Scientist: The target is Tenascin-X-like, from Sauria: LSVLDVTSDSVRLYWTVPTGSFDSFLVQYKDADGQPQALPVEGSSREVTVNNLAPSRRYKFNLYGVSGRKRSSPLSTDATTASLT

The starting minibinder is: SNNSEEARILALAKGVVPELLPKLVAAFKAVEEKNGGGEVTDEQEDKIFDAFVDEYAEKLDDAKKNQ

Predicted complex (target, then binder):
């Protein structure tokens, strides 16, 4: 799980699936208000943009793959949004 | 190759998340209170997220089989 790009209010995440497939992914993080969020992503996707973030803030992201009634181990990364000019 | 099936699964997921999200919020608040109003640690957060995804996977699978 890697960070492709950041802006002052968004983070673009990227991942690979070396083997197998998933029905969907779930990205979990705490939003600008500190509230936990879960963002579902299609199983064929390998990237997603997380929006509505505060500028100059560090965010941690967890990614899970879901197949049937099972989940993967999580992958984690963090990113710091850009400052406003 | 199952573009319509992926879209169907995503639509179901978007319905399941709001149903379960209040439990996720409550779990974070419960741990904050346990910490005396202090910050939820990364370890505590990861355990809460793991449990949430377990329930999400179960609900999503149920929804897929009932459609």
């Amino acid at each position: 799980l890697s960070v492709l790009d950041v802006t002052s209010d968004s983070v673009r995440l990227y991942w690979t699936v070396p083997t197998g497939s998933f029905d969907s992914f779930l990205v979990q993080y705490k939003d600008a208000d500190g509230q936990p969020q879960a963002l579902p992503v299609e199983g064929s996707s390998r990237e997603v943009t997380v929006n509505n973030l505060a500028p100059s803030r560090r965010y941690k992201f967890n990614l899970y793959g879901v197949s049937g009634r099972k989940r993967s181990s999580p992958l984690s990364t963090d990113a710091t949004t850009a400052s406003l000019t | 190759s199952n573009n319509s099936e992926e879209a169907r699964i995503l639509a179901l997921a978007k319905g399941v998340v709001p149903e379960l999200l209040p439990k996720l919020v409550a779990a974070f608040k419960a741990v904050e209170e346990k910490n005396g109003g202090g910050e939820v640690t990364d370890e505590q957060e990861d355990k809460i997220f793991d449990a949430f995804v377990d329930e999400y996977a179960e609900k999503l699978d149920d929804a897929k089989k009932n459609q």

Every structure here is predicted, and every binding outcome is inferred from those models rather than measured.

What does the first step, V17->G + L24->I + V25->A in the binder's first helix, do?

Colleague: Predicted affinity falls. Binder positions 24 and 25 still touch target P36, but glycine gives up the contact V17 makes with target A38 and P40. Lost nonpolar surface and glycine's poor fit in helices are plausible causes, though the swaps aren't separated. The starting design remains the incumbent, our best so far.

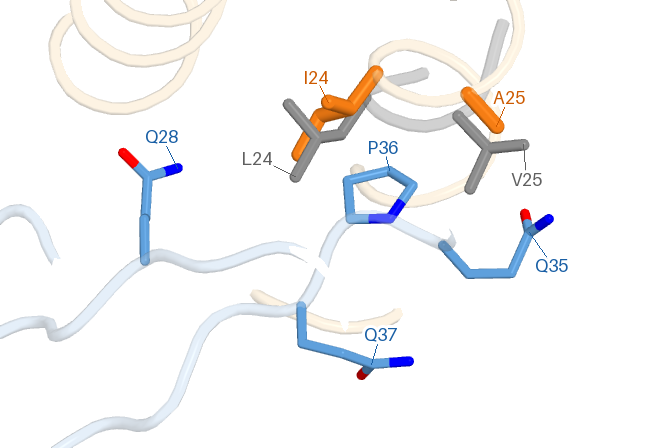
Binder swaps L24->I + V25->A near target P36 and Q37, with old side chains gray, new ones orange and target residues blue. These views use one predicted model apiece and draw its polar contacts as dashes; the text goes by what most predictions agree on, which may be fewer bonds.

Scientist: What about L10->A + D50->E + F52->V, spanning both helices?

Colleague: This is expected to be a weaker binder. Binder L10 lies across target P40, V41 and E42, whereas alanine reaches only E42. Valine loses F52's hold on target L26 and A38. Binder E50 keeps the salt bridge to target R71 but drops the hydrogen bonds to Y64 and R71. Shrinking two hydrophobic side chains probably loosens the fit.

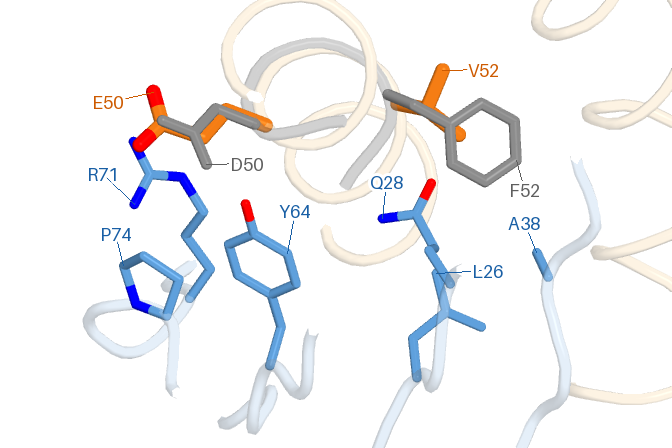
Binder swaps D50->E + F52->V beside target L26, A38, Y64 and R71.

Scientist: And D46->N + E58->V, in the second helix?

Colleague: Predicted affinity is about the same, so the incumbent stays. Binder D46 has a salt bridge to target K60 and a hydrogen bond to target N62; neutral asparagine only hydrogen-bonds to K60. Valine rests against target R69, as the glutamate does. Neither negative charge seems essential.

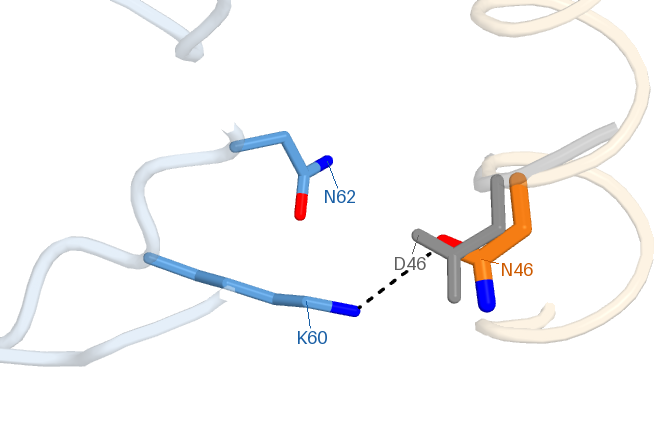
Binder swap D46->N with target K60 and N62.

Scientist: How does L10->R + D61->T fare?

Colleague: The modelled interface deteriorates. Arginine gains a salt bridge to target E42 but leaves P40 and V41. Late in the second helix, threonine trades the salt bridge to target R69 for a hydrogen bond to the target's G68 backbone. The new polar contacts apparently don't repay these losses.

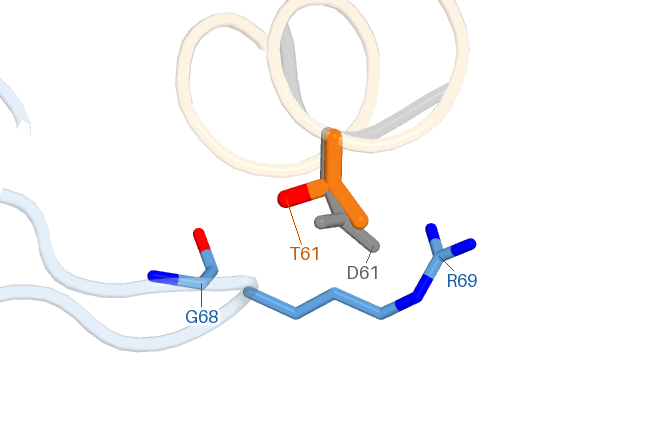
Binder swap D61->T next to target G68 and R69.

Scientist: What happens with I9->L + F28->E + D54->Y?

Colleague: Predicted affinity is lower. Binder L9 only grazes target D23, which isoleucine sits against. Binder F28 leans on target K30 and P36; glutamate keeps P36 and pairs with the lysine's charge instead. Tyrosine touches target R71 but cannot reproduce D54's salt bridge. Losing that bridge or the phenylalanine ring could each matter.

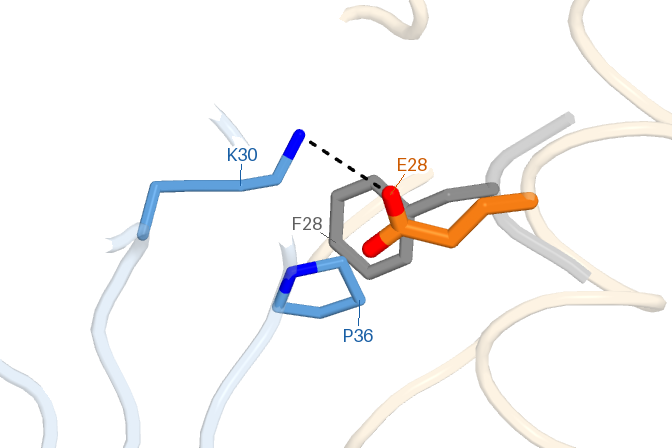
Binder swap F28->E beside target K30 and P36.

Scientist: And F49->W + D50->A, neighbours in the second helix?

Colleague: There is little change in predicted affinity, and neither swap is kept. Tryptophan stays on target Q28 and Y29, exchanges Y64 for P36, and adds a backbone hydrogen bond with Q28. Alanine loses D50's polar bonds to target Y64 and R71. Gains may offset losses, or those bonds may matter less than they appear to.

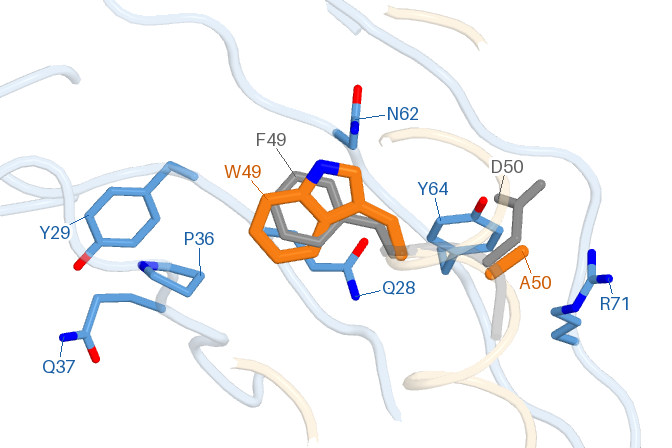
Binder swaps F49->W + D50->A among target Q28, P36, Y64 and R71.

Scientist: What does D46->A + F49->Y + V53->A give, along the same helix?

Colleague: Predicted affinity rises, and this becomes the incumbent. Binder Y49 lies against target Q28, N62 and Y64, with a backbone hydrogen bond to Q28. A ring with a polar tip may suit these partly polar strands. Binder A53 still meets target Y64 and R71 despite being smaller. Binder A46 loses the bonds to target K60 and N62, but binder D42 now pairs with K60. No single swap can take the credit.

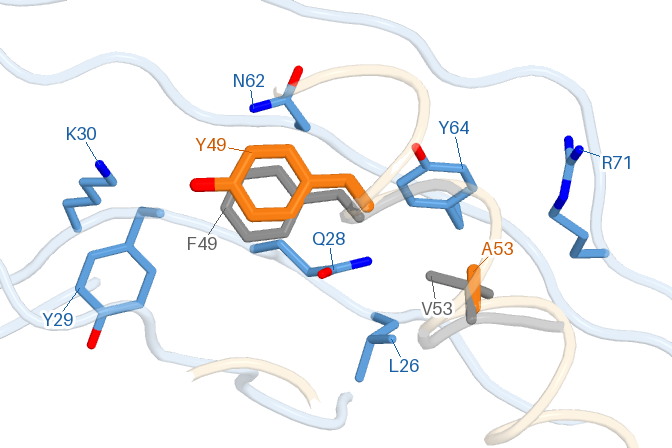
Binder swaps F49->Y + V53->A facing target Q28, N62, Y64 and R71.

Scientist: From there, what about L10->F + A13->F + E58->D?

Colleague: That is expected to be a much weaker binder. L10 and A13 in the binder's first helix both touch target P40, and neither phenylalanine does; F13 meets target S24 instead. Binder D58 gains a salt bridge to target R69, while binder D42 loses its bridge to target K60. The rings may be too bulky to sit together over the proline.

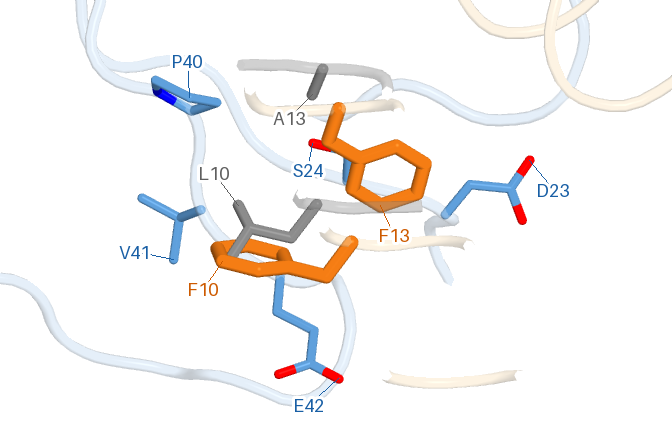
Binder swaps L10->F + A13->F near target S24, P40, V41 and E42.

Scientist: And D61->Y + D62->Y, toward the binder's C-terminus?

Colleague: Predicted affinity holds roughly level, leaving the incumbent in place. Both aspartates form salt bridges to R69 in a target loop. The tyrosines lie against that arginine instead, and binder Y62 hydrogen-bonds to it. Aromatic contact may stand in for charge pairing here.

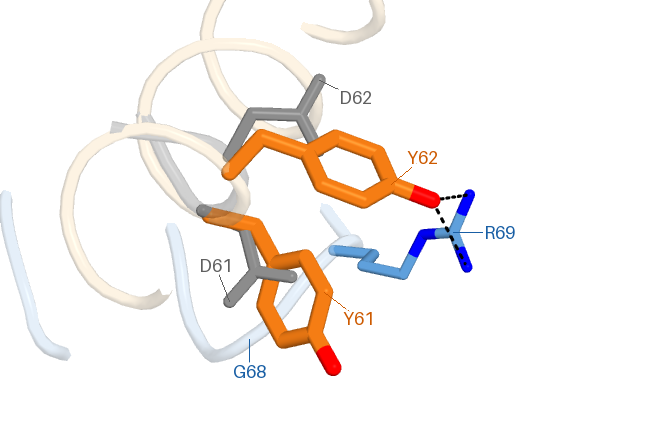
Binder swaps D61->Y + D62->Y with target G68 and R69.

Scientist: What comes of R8->M + P18->A, in the first helix?

Colleague: The modelled interface improves, and both swaps join the incumbent. Neither position has a lasting contact with the target before or after, so contacts don't explain it. Replacing proline with helix-friendly alanine might steady the binder, but that is conjecture.

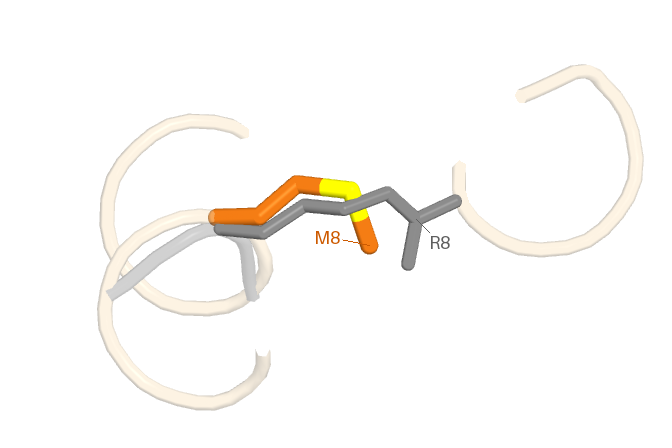
Binder swap R8->M, with no target residue near enough to draw.

Scientist: How about A13->R + E45->D + A53->L?

Colleague: Predicted affinity falls sharply. Arginine reaches target S24 and the D23 backbone, while binder L10 comes off target P40 and V41. The acid at binder position 45 switches its salt bridge from target K60 to K30, and leucine adds contact with target L26. Enlarging the alanines may keep the helices from seating closely, despite the added contacts.

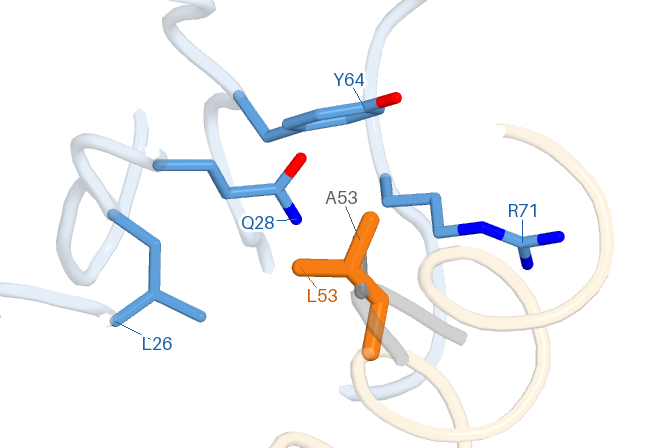
Binder swap A53->L among target L26, Q28, Y64 and R71.

Scientist: And the adjacent pair F52->Y + A53->L?

Colleague: The modelled interface deteriorates badly. Binder Y52 keeps target L26 and A38 but loses Q28, while L53 keeps target Y64 and R71. Nearby, binder Y49 loses its backbone hydrogen bond with target Q28 and its contact with N62. Crowding is plausible. Both steps containing A53->L fare poorly, though neither isolates it.

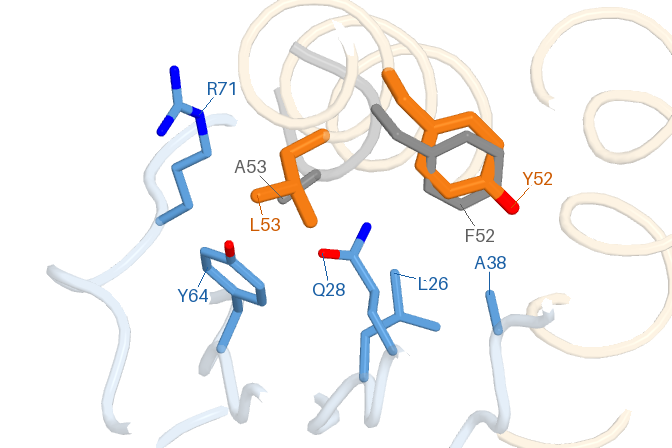
Binder swaps F52->Y + A53->L beside target L26, Q28, A38 and Y64.

Scientist: What does L10->F + L24->Y + D62->P do?

Colleague: Predicted affinity is far lower. This time binder F10 retains target P40, V41 and E42, so the cause may lie elsewhere. Binder Y24 loses the leucine's contact with target P36. Proline removes a salt bridge to target R69 and may distort the end of the second helix, where binder K64 also parts from target D23.

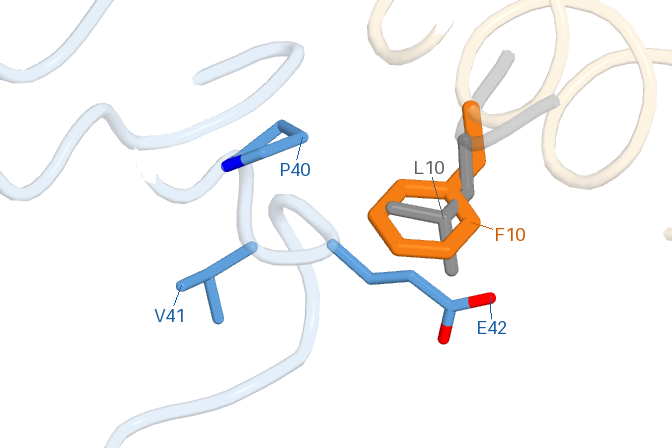
Binder swap L10->F against target P40, V41 and E42.

Scientist: And D61->E + D62->G + K64->P?

Colleague: A much weaker binder is expected. Binder E61 still touches target G68 and R69, but loses its salt bridge and sits near the like charge of target D23. Glycine and proline give up the bridges to target R69 and D23, respectively. Both also tend to break helices, which could explain the contrast with the tolerated tyrosines.

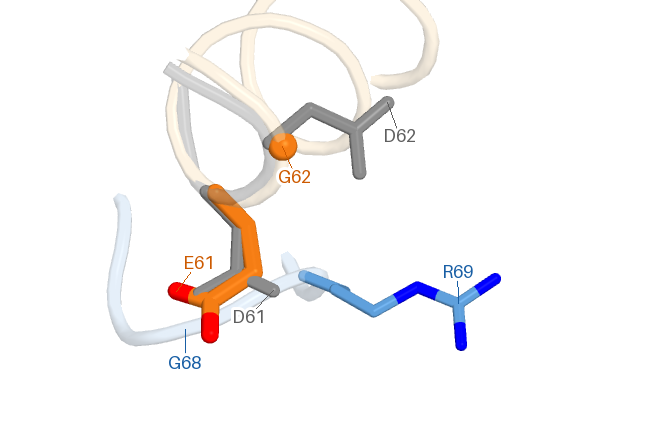
Binder swaps D61->E + D62->G near target G68 and R69.

Scientist: What about L21->I + D42->E, one in each helix?

Colleague: Predicted affinity hardly moves, and the incumbent stands. Isoleucine preserves the leucine's contact with target Q37. Binder E42 loses the aspartate's salt bridge to target K60, suggesting that pairing is dispensable, perhaps because binder E45 also pairs with this lysine.

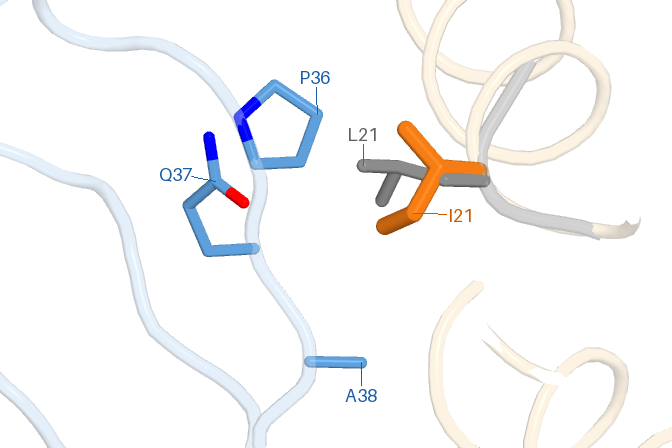
Binder swap L21->I beside target P36, Q37 and A38.

Scientist: How does E58->K + D62->E compare?

Colleague: It is expected to bind about as well, and isn't carried forward. Binder K58 still lies against target R69 despite the reversed charge, and E62 keeps the salt bridge to it. As with the earlier valine, position 58 seems not to need an acid.

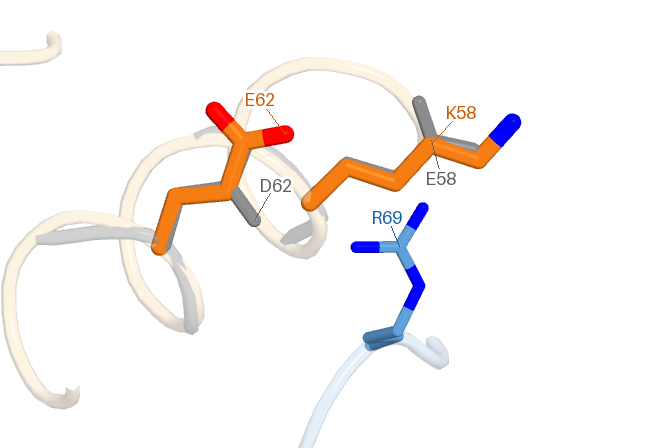
Binder swaps E58->K + D62->E with target R69.

Scientist: And L21->Q + Y49->W + D50->E?

Colleague: Predicted affinity falls steeply. Glutamine trades contact with target Q37 for a hydrogen bond to the P36 backbone. Tryptophan keeps target Q28 but leaves N62 and Y64 for Y29, P36 and Q37. Binder E50 keeps its salt bridge to target R71 while losing the hydrogen bonds to Y64 and R71. Retreat from Y64 may contribute, but F49->W + D50->A is tolerated in the starting design, so the cause is uncertain.

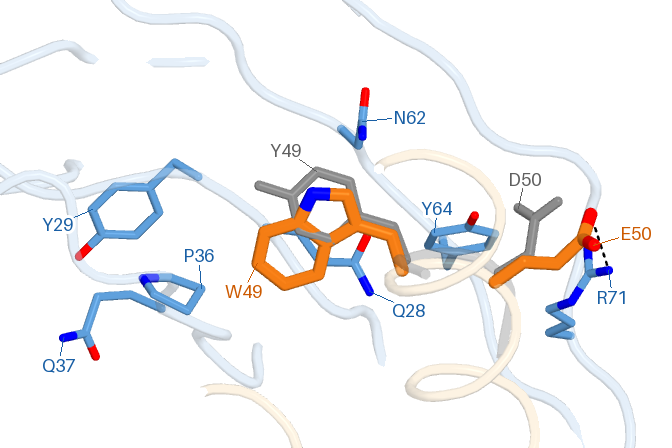
Binder swaps Y49->W + D50->E among target Q28, P36, N62, Y64 and R71.

Scientist: Which design comes out best overall?

Colleague: The incumbent carrying R8->M + P18->A + D46->A + F49->Y + V53->A. It is expected to be a much stronger binder than the start, and its interface is predicted with confidence. Its sequence is: SNNSEEAMILALAKGVVAELLPKLVAAFKAVEEKNGGGEVTDEQEAKIYDAFADEYAEKLDDAKKNQ

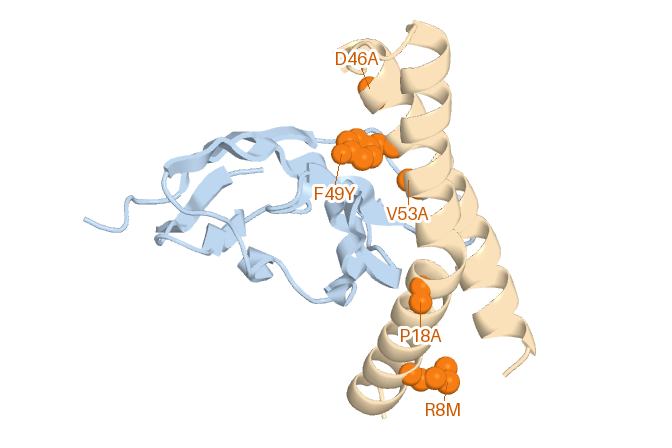
The whole final complex, with the target pale blue, the binder pale orange and side chains that differ from the start as orange spheres.

Scientist: So what does this target want from a binder?

Colleague: The predictions favor a close, largely nonpolar fit across its strands, although the swaps come in groups, so each preference is an inference. In the binder's first helix, that means leucine at 10, alanine at 13 and valine at 17 around target P40, with hydrophobic L24, V25 and F28 around target P36.

In the second helix, they favor tyrosine at 49 against target Q28, N62 and Y64, phenylalanine at 52 over target L26 and A38, and a small residue at 53. Binder D50 and D54 complement target R71, though alanine at 50 is tolerated alongside W49. Target R69 accepts aspartates or tyrosines at binder positions 61 and 62, while binder positions 46 and 58 need no negative charge. Away from the interface, binder M8 and A18 are favored together.

The predictions disfavor combinations that put bulk at binder positions 13 or 53, replace L10 or F52, lengthen D50 to glutamate, or introduce glycine or proline into either helix.